Nanobody substitutions against an Rrf2 family transcriptional regulator

The starting design was a 124-residue nanobody that sat across helices and loops of an Rrf2 family transcriptional regulator from unclassified Candidatus Bipolaricaulota, mainly using CDR1 and CDR3. All structures and effects on binding here are computational predictions, with nothing measured. Numbering is sequential along each chain and follows no antibody scheme.

Target, possibly one domain of the protein: MWITRESGLGLLALVVLAREGRASAERIAEEYGLSAPFLRQIMGQARRAGLVESRPGRGGGYTLTRSAKEISVAQALEAFGGKPTSVACLAGVDCPLAEDCPTRPLWEWLEERIAKWLSELSLEDLAENRL

Starting binder: EVQLVESGGGLVQPGGSLRLSCAASGRTFSTYNMGWYRQAPGKGRELVAGIYAFNGQTGYADSVKGRFTISRDNAKNTLYLQMNSLRPEDTAVYYCAFSYWALSGFAVENMNYWGQGTLVTVSS

In silico complex, binder last:
Amino acid sequence: MWITRESGLGLLALVVLAREGRASAERIAEEYGLSAPFLRQIMGQARRAGLVESRPGRGGGYTLTRSAKEISVAQALEAFGGKPTSVACLAGVDCPLAEDCPTRPLWEWLEERIAKWLSELSLEDLAENRL
Amino acid sequence: EVQLVESGGGLVQPGGSLRLSCAASGRTFSTYNMGWYRQAPGKGRELVAGIYAFNGQTGYADSVKGRFTISRDNAKNTLYLQMNSLRPEDTAVYYCAFSYWALSGFAVENMNYWGQGTLVTVSS
């Protein structure tokens, strides 16, 4: 599953950075009523994926590593769970039906379309409410 | 839907040069990892050169290092391959391909969009 509380909040945090240029995990957590340690974990994932960089020291925070229009929504979600999948059997979980599953083609068809749609939206699109 | 169209292929003598172009449609060109691939007669498709979206880092197959240069122009939605010092073994159909996954490598199975190909023939 690629749409989770973690990936949803990760996407939110990146949109805040797109709008404001720079923000700390603490300030985002305070604004949205969230755990600061949880937001720091999310920002750590984003940093390991190369989407944000941290500024050390007092008054520090995070910034995007490149323009918000250069980061697709699909790539933002990728940072928090790898390639997005709609069902567990497409995520590599063993399925007893595997090769003969009559519904697997539906999920592959859907997954491909969702990924393509999200790849055509940028963080800038979300930051400016262009959905 | 992203569509990719290659151009610039043709017949060239050994030692010559060609510049391939890959024109792309769509709004998110600068977000894709992009690569050039080639397929010689009777052989599999192989990566020639790749460029990562997030930092612009490039990579090349050993057989083309120092001779080929991948580049892009985000304003024109165009990927390029400059091919210098061409050899007969460079004869192949060349394809561009794009991936919308930032963290995936350039293996053929990771690429989401492919062009139709352009033929390069290096012959006397």

In CDR3, Tyr100 lay against target Ala115, Lys116 and Ser119, Trp101 covered a patch including target Ala74 and Pro84, and the backbone of Ala102 and Leu103 hydrogen-bonded to target Glu78. CDR1 Thr31 rested on target Glu70 through Ser72, and CDR2 Phe54 leaned on target Arg66. Binder Glu1 and Arg27 formed salt bridges with target Lys116 and Asp125, respectively.

The first variant combined p.Ser30Val in CDR1 with p.Leu103Phe in CDR3 and was a better predicted binder. Ser30 had only grazed target Lys69 and Glu70, whereas valine settled against target Ser72. Phe103 kept leucine's contacts with target Glu78 and also reached target Ala49, Leu51 and Ala79, a nonpolar patch that plausibly suits a larger ring. This became the working design, the basis for further substitutions and comparisons.

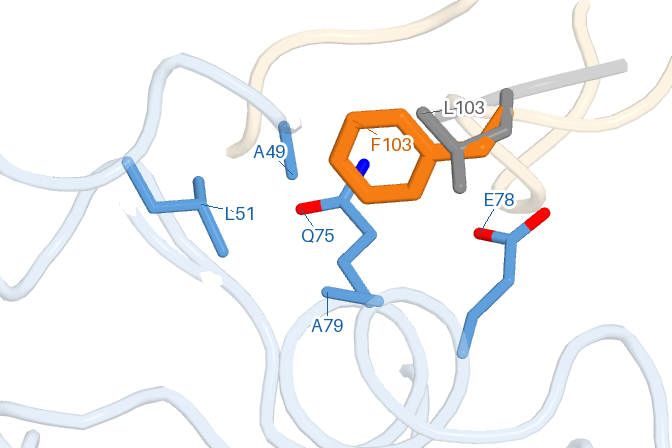
Binder p.Leu103Phe near target Ala49, Leu51, Glu78 and Ala79, with the old side chain gray, the new one orange and target residues blue. Dashes in these pictures mark polar contacts in a single prediction; the text counts only contacts that most of the models share.

Reverting with p.Val30Ser left predicted binding essentially unchanged. Serine gave up the contact with target Ser72 and only brushed target Arg66. Since this variant differed from the start by Phe103 alone, the phenylalanine probably supplied most of the earlier gain. The working design kept Val30.

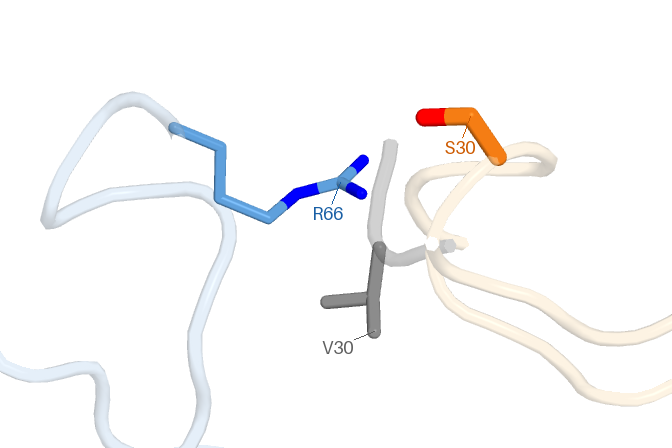
Binder p.Val30Ser near target Arg66, with the old binder laid onto the new pose.

With p.Tyr113Gln in CDR3, computed binding went up. The tyrosine had made no consistent contact in the working design, and glutamine only skimmed target Glu112 and Lys116, so its own contacts explain little. The benefit may have been indirect: binder Glu1 now packed against target Lys116, binder Phe29 met target Lys69, and binder Tyr32 hydrogen-bonded to the backbone of target Ser119, although some other contacts lapsed. Gln113 was carried forward.

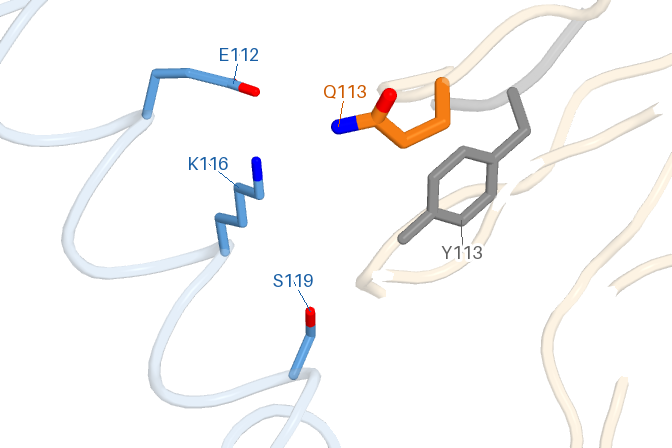
Binder p.Tyr113Gln beside target Glu112, Lys116 and Ser119.

Pairing p.Phe54Leu in CDR2 with p.Tyr100Gln in CDR3 gave a much poorer predicted binder, with no reliable bound arrangement. Phe54 had been lying against target Leu51, Arg66, Ile71 and Gln75. Tyr100 had hydrogen-bonded to target Glu112 while covering the helix out to Ser119. Both replacements removed a broad aromatic surface, and either could have caused the drop.

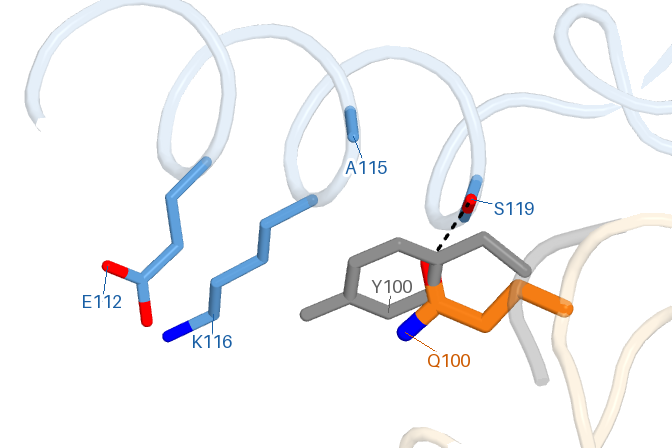
Binder p.Tyr100Gln with target Glu112, Ala115, Lys116 and Ser119.

For p.Thr31Tyr together with p.Tyr100Arg, predicted binding was sharply reduced. The variant could not be placed with confidence, leaving only the old contacts to reason from. The backbone of Thr31 had bonded to target Glu70 and Gln75, a close approach that a bulky ring might disturb. Arginine at position 100 would also bring positive charge near target Lys116. The two effects could not be separated.

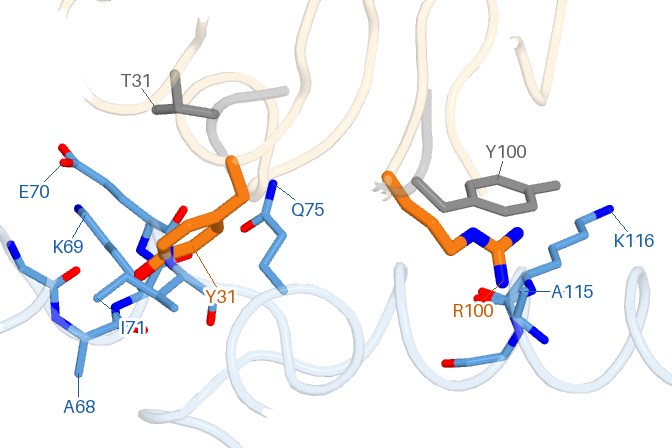
Binder p.Thr31Tyr and p.Tyr100Arg overlaid on the earlier pose, near target Glu70, Gln75, Ala115 and Lys116.

On its own, p.Tyr100Asn sent computed binding far down, and no dependable pose emerged. Asparagine can form hydrogen bonds, but it is probably too short to reach target Glu112 while covering target Ala115, Lys116 and Ser119 as tyrosine had.

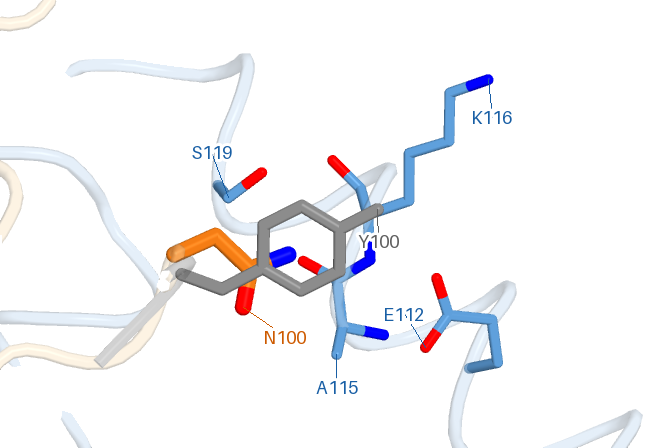
Binder p.Tyr100Asn overlaid on the earlier pose, with target Glu112, Ala115, Lys116 and Ser119.

The CDR3 variant carrying p.Trp101Tyr and p.Ala102Arg was expected to be a much weaker binder, and its position on the target was uncertain. Trp101 had spanned target Ala74, Glu78, Lys83, Pro84 and Ala115, while Ala102 sat close against target Gln75. A smaller ring may have covered too little, or arginine may have lacked room despite the favorable charge of nearby target Glu78.

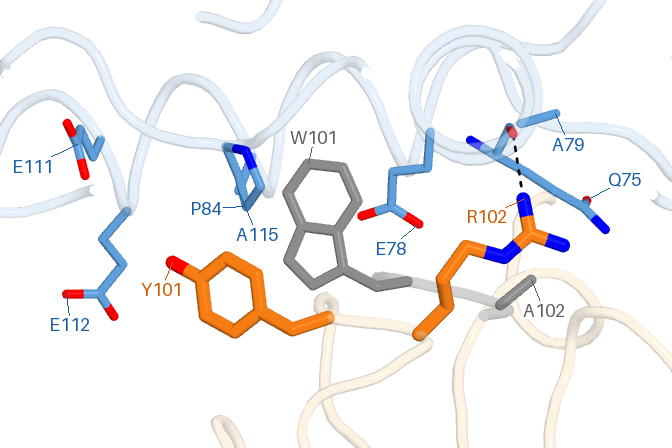
Binder p.Trp101Tyr and p.Ala102Arg among target Gln75, Glu78, Pro84 and Ala115.

When p.Val30Ser was tried again, now with Gln113 present, predicted binding was greatly reduced. Valine had been resting on target Glu70 and Ser72, and serine held no lasting contact. Binder Phe29 also came off target Lys69, and binder Glu1 lost its salt bridge to target Lys116. The same substitution had been neutral earlier, which suggests that the fit adopted with Gln113 relied more on valine. Tolerance in one background need not transfer to another.

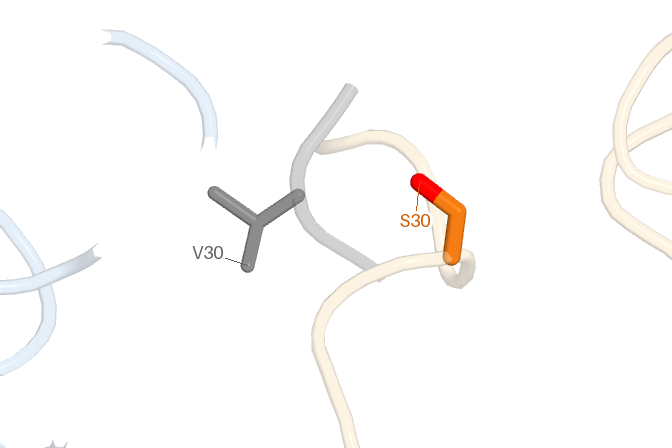
Binder p.Val30Ser with the old binder laid onto the new pose and no target residue close enough to draw.

The substitution p.Ser104Leu in CDR3 made a far poorer predicted binder. Serine had hydrogen-bonded to target Glu78 through both backbone and side chain, whereas leucine made only glancing contact with target Glu78 and Lys83. A nonpolar side chain seems ill suited to this charged spot, and a new contact between binder Trp101 and target Trp2 did not compensate.

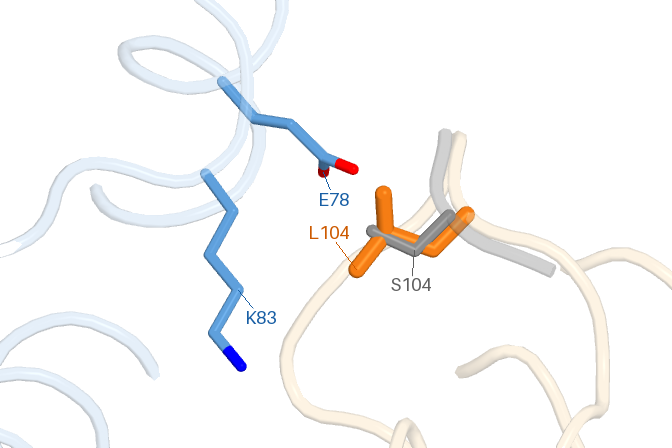
Binder p.Ser104Leu beside target Glu78 and Lys83.

Combining p.Phe54Trp with p.Phe103Leu brought computed binding down steeply. Tryptophan still lay against target Leu51, Arg66 and Gln75, but lost the contact with target Ile71 and the backbone hydrogen bond to Arg66. Leu103 held on to target Glu78 without reaching Ala49 or Ala79, and CDR1 loosened at target Glu70 and Ser72. Too much bulk at position 54, too little at 103, or both could account for this.

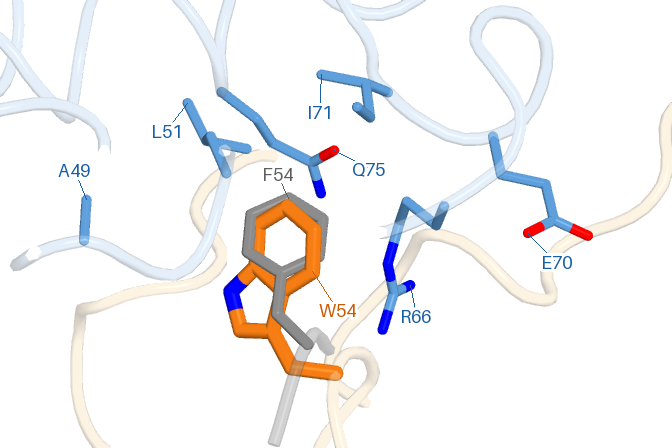
Binder p.Phe54Trp among target Leu51, Arg66, Ile71 and Gln75.

A variant with p.Val30His and p.Ala53Gln was expected to bind much more weakly and yielded no trustworthy pose. Val30 had fitted against target Glu70 and Ser72, while CDR2 Ala53 lay just at the edge of target Arg66 and Gln75. Both replacements were larger and more polar, so crowding at either site is a possible explanation.

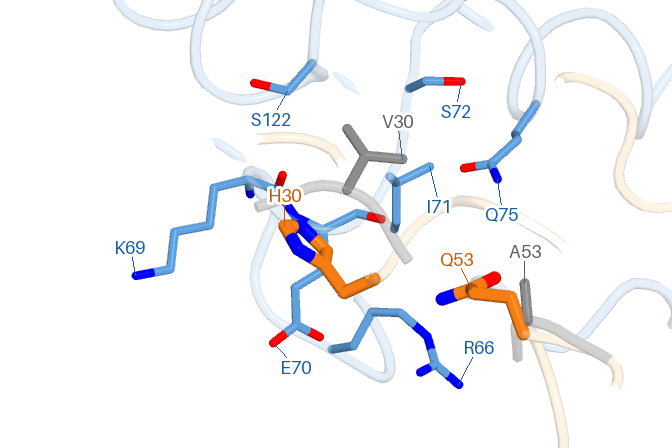
Binder p.Val30His and p.Ala53Gln overlaid on the earlier pose, near target Arg66, Glu70, Ser72 and Gln75.

With p.Tyr100Thr, predicted binding fell a long way, and the binder's placement was unresolved. Threonine retains a hydroxyl but holds it close to the backbone. It presumably supplied neither tyrosine's reach toward target Glu112 nor its flat face against the helix.

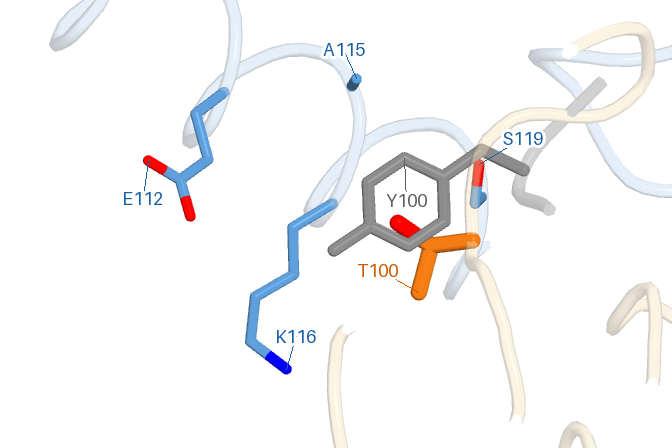
Binder p.Tyr100Thr with target Glu112, Ala115, Lys116 and Ser119.

The aromatic exchange p.Tyr100Trp produced a much poorer predicted binder. Tryptophan still covered target Ala115, Lys116 and Ser119, but neither packed against target Glu112 nor hydrogen-bonded to it. Binder Tyr32 also lost its bond to the backbone of target Ser119. An aromatic ring was apparently insufficient without tyrosine's shape and terminal hydroxyl.

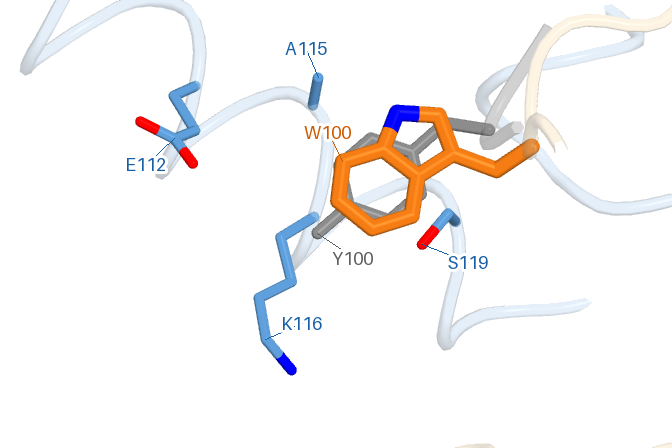
Binder p.Tyr100Trp alongside target Glu112, Ala115, Lys116 and Ser119.

Introducing p.Tyr100Ile and p.Phe103Asn together reduced predicted binding. Isoleucine kept contact with target Ala115 and Ser119 and made a backbone hydrogen bond to target Gln75, but let go of Glu112 and Lys116. Asn103 retained only target Glu78. Meanwhile binder Thr28 engaged target Ser119 and Glu120, which may help explain why the decline was milder than in the other position 100 variants. The working design stayed as it was.

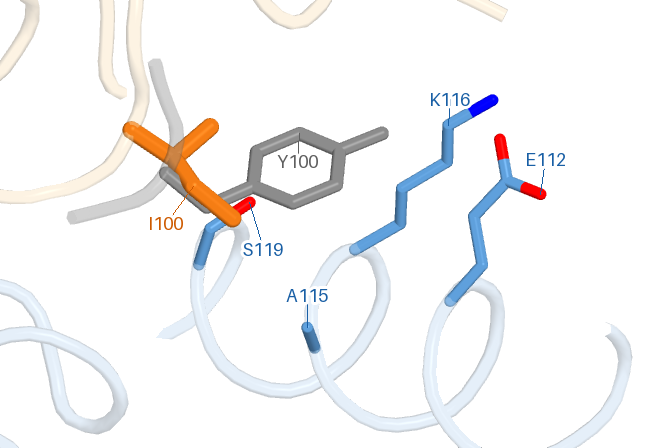
Binder p.Tyr100Ile near target Glu112, Ala115, Lys116 and Ser119.

In CDR1, p.Phe29Ser improved predicted binding. Phenylalanine had simply leaned on target Lys69. Serine preserved that contact and added a hydrogen bond to the lysine's backbone, with no contacts changing elsewhere. A small hydroxyl side chain seems a better partner than a large ring for the polar main chain here. Ser29 joined the working design.

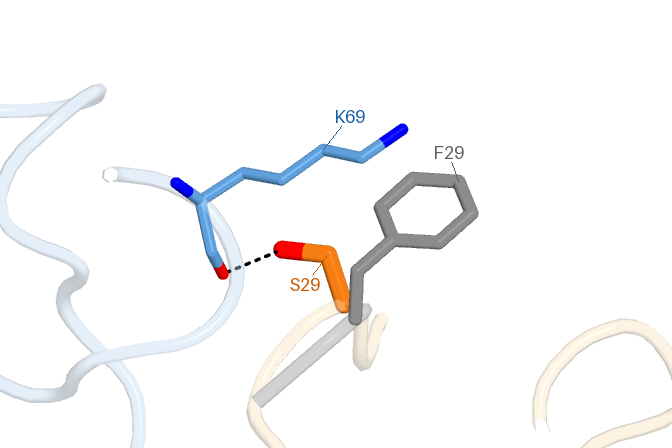
Binder p.Phe29Ser beside target Lys69.

On that background, p.Val30Asn was expected to give a far weaker binder. Asparagine scarcely reached target Glu70, where valine had packed against both it and Ser72. Binder Ser29 lost its hold on target Lys69, and binder Thr31 lost its backbone bond to target Glu70. This suggests that valine helped seat the neighboring stretch of CDR1.

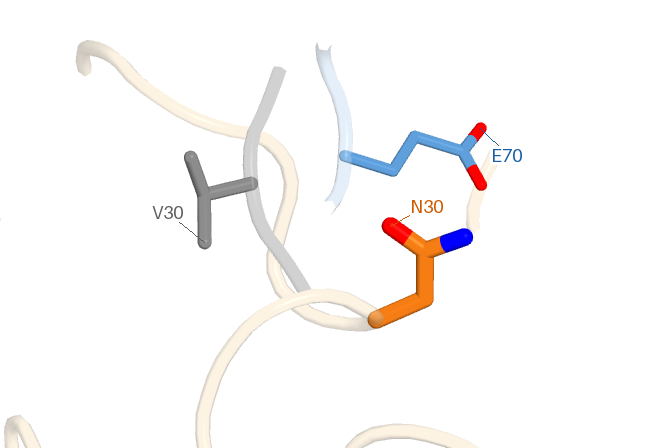
Binder p.Val30Asn near target Glu70, with the old binder laid onto the new pose.

For p.Val30Ser plus p.Tyr100Asn, computed binding dropped heavily, and no convincing pose was found. The variant removed both the valine that met target Glu70 and Ser72 and the tyrosine that bonded to target Glu112. Each substitution had already been costly alone once Gln113 was present.

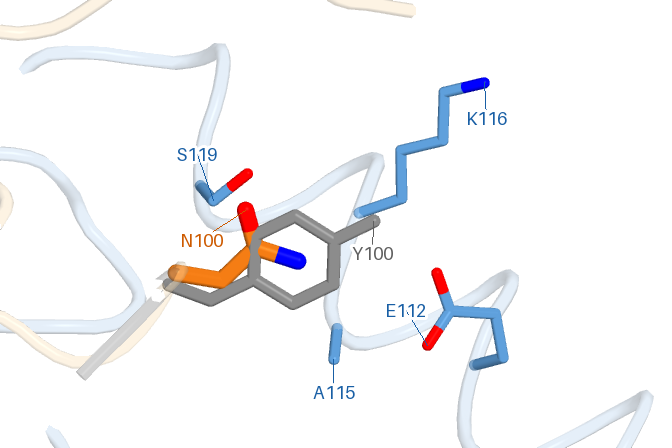
Binder p.Tyr100Asn laid onto the earlier pose, beside target Glu112, Ala115, Lys116 and Ser119.

The combination of p.Val30Thr with p.Asn112Arg in CDR3 was a much poorer predicted binder and could not be positioned reliably. Threonine resembles valine in shape but would put a hydroxyl into the packing against target Glu70 and Ser72. Binder Asn112 had only brushed target Glu112, where arginine might have offered a salt bridge. The old contacts do not reveal which substitution was responsible.

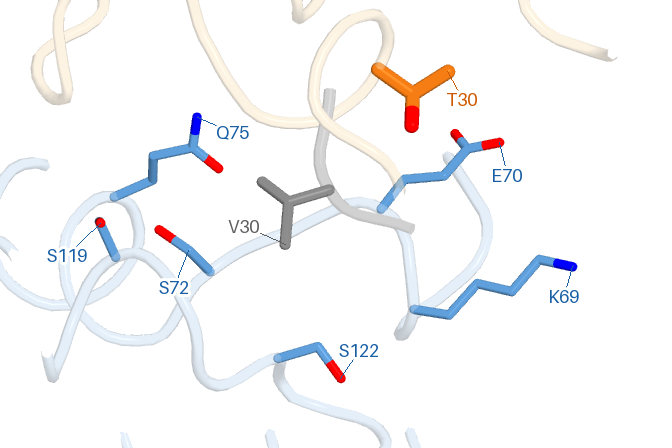
Binder p.Val30Thr overlaid on the earlier pose, near target Lys69, Glu70 and Ser72.

The best design overall carried p.Phe29Ser, p.Ser30Val, p.Leu103Phe and p.Tyr113Gln. It was a far better predicted binder than the start, with a confidently modelled interface.

Final binder: EVQLVESGGGLVQPGGSLRLSCAASGRTSVTYNMGWYRQAPGKGRELVAGIYAFNGQTGYADSVKGRFTISRDNAKNTLYLQMNSLRPEDTAVYYCAFSYWAFSGFAVENMNQWGQGTLVTVSS

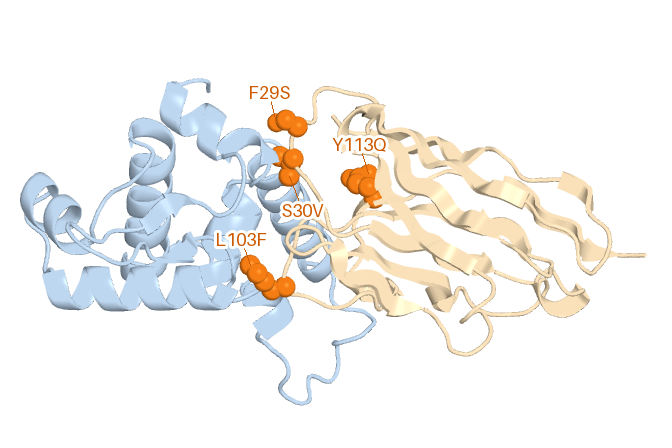
The whole final complex, with the target pale blue, the binder pale orange and side chains that differ from the start shown as orange spheres.

Against this target, the predictions favor a binder with an aromatic core. Tyrosine at position 100 has the clearest support, lying along the target helix and hydrogen-bonding to its Glu112. Phe103 suits the patch at target Ala49 and Ala79. Trp101 and Phe54 make broad contacts and a small Ala102 fits beside target Gln75, although these three were only changed in paired substitutions.

Around that core, the predictions favor compact CDR1 residues: Ser29 bonding to the backbone of target Lys69, a nonpolar Val30 against target Glu70 and Ser72, and Thr31 supplying backbone hydrogen bonds. Glutamine is preferred over tyrosine at binder position 113, probably for indirect reasons. The binder changes they argue against are replacing Tyr100, even with tryptophan, making position 30 polar once Gln113 is present, and putting leucine at position 104 beside the target's charged Glu78 and Lys83.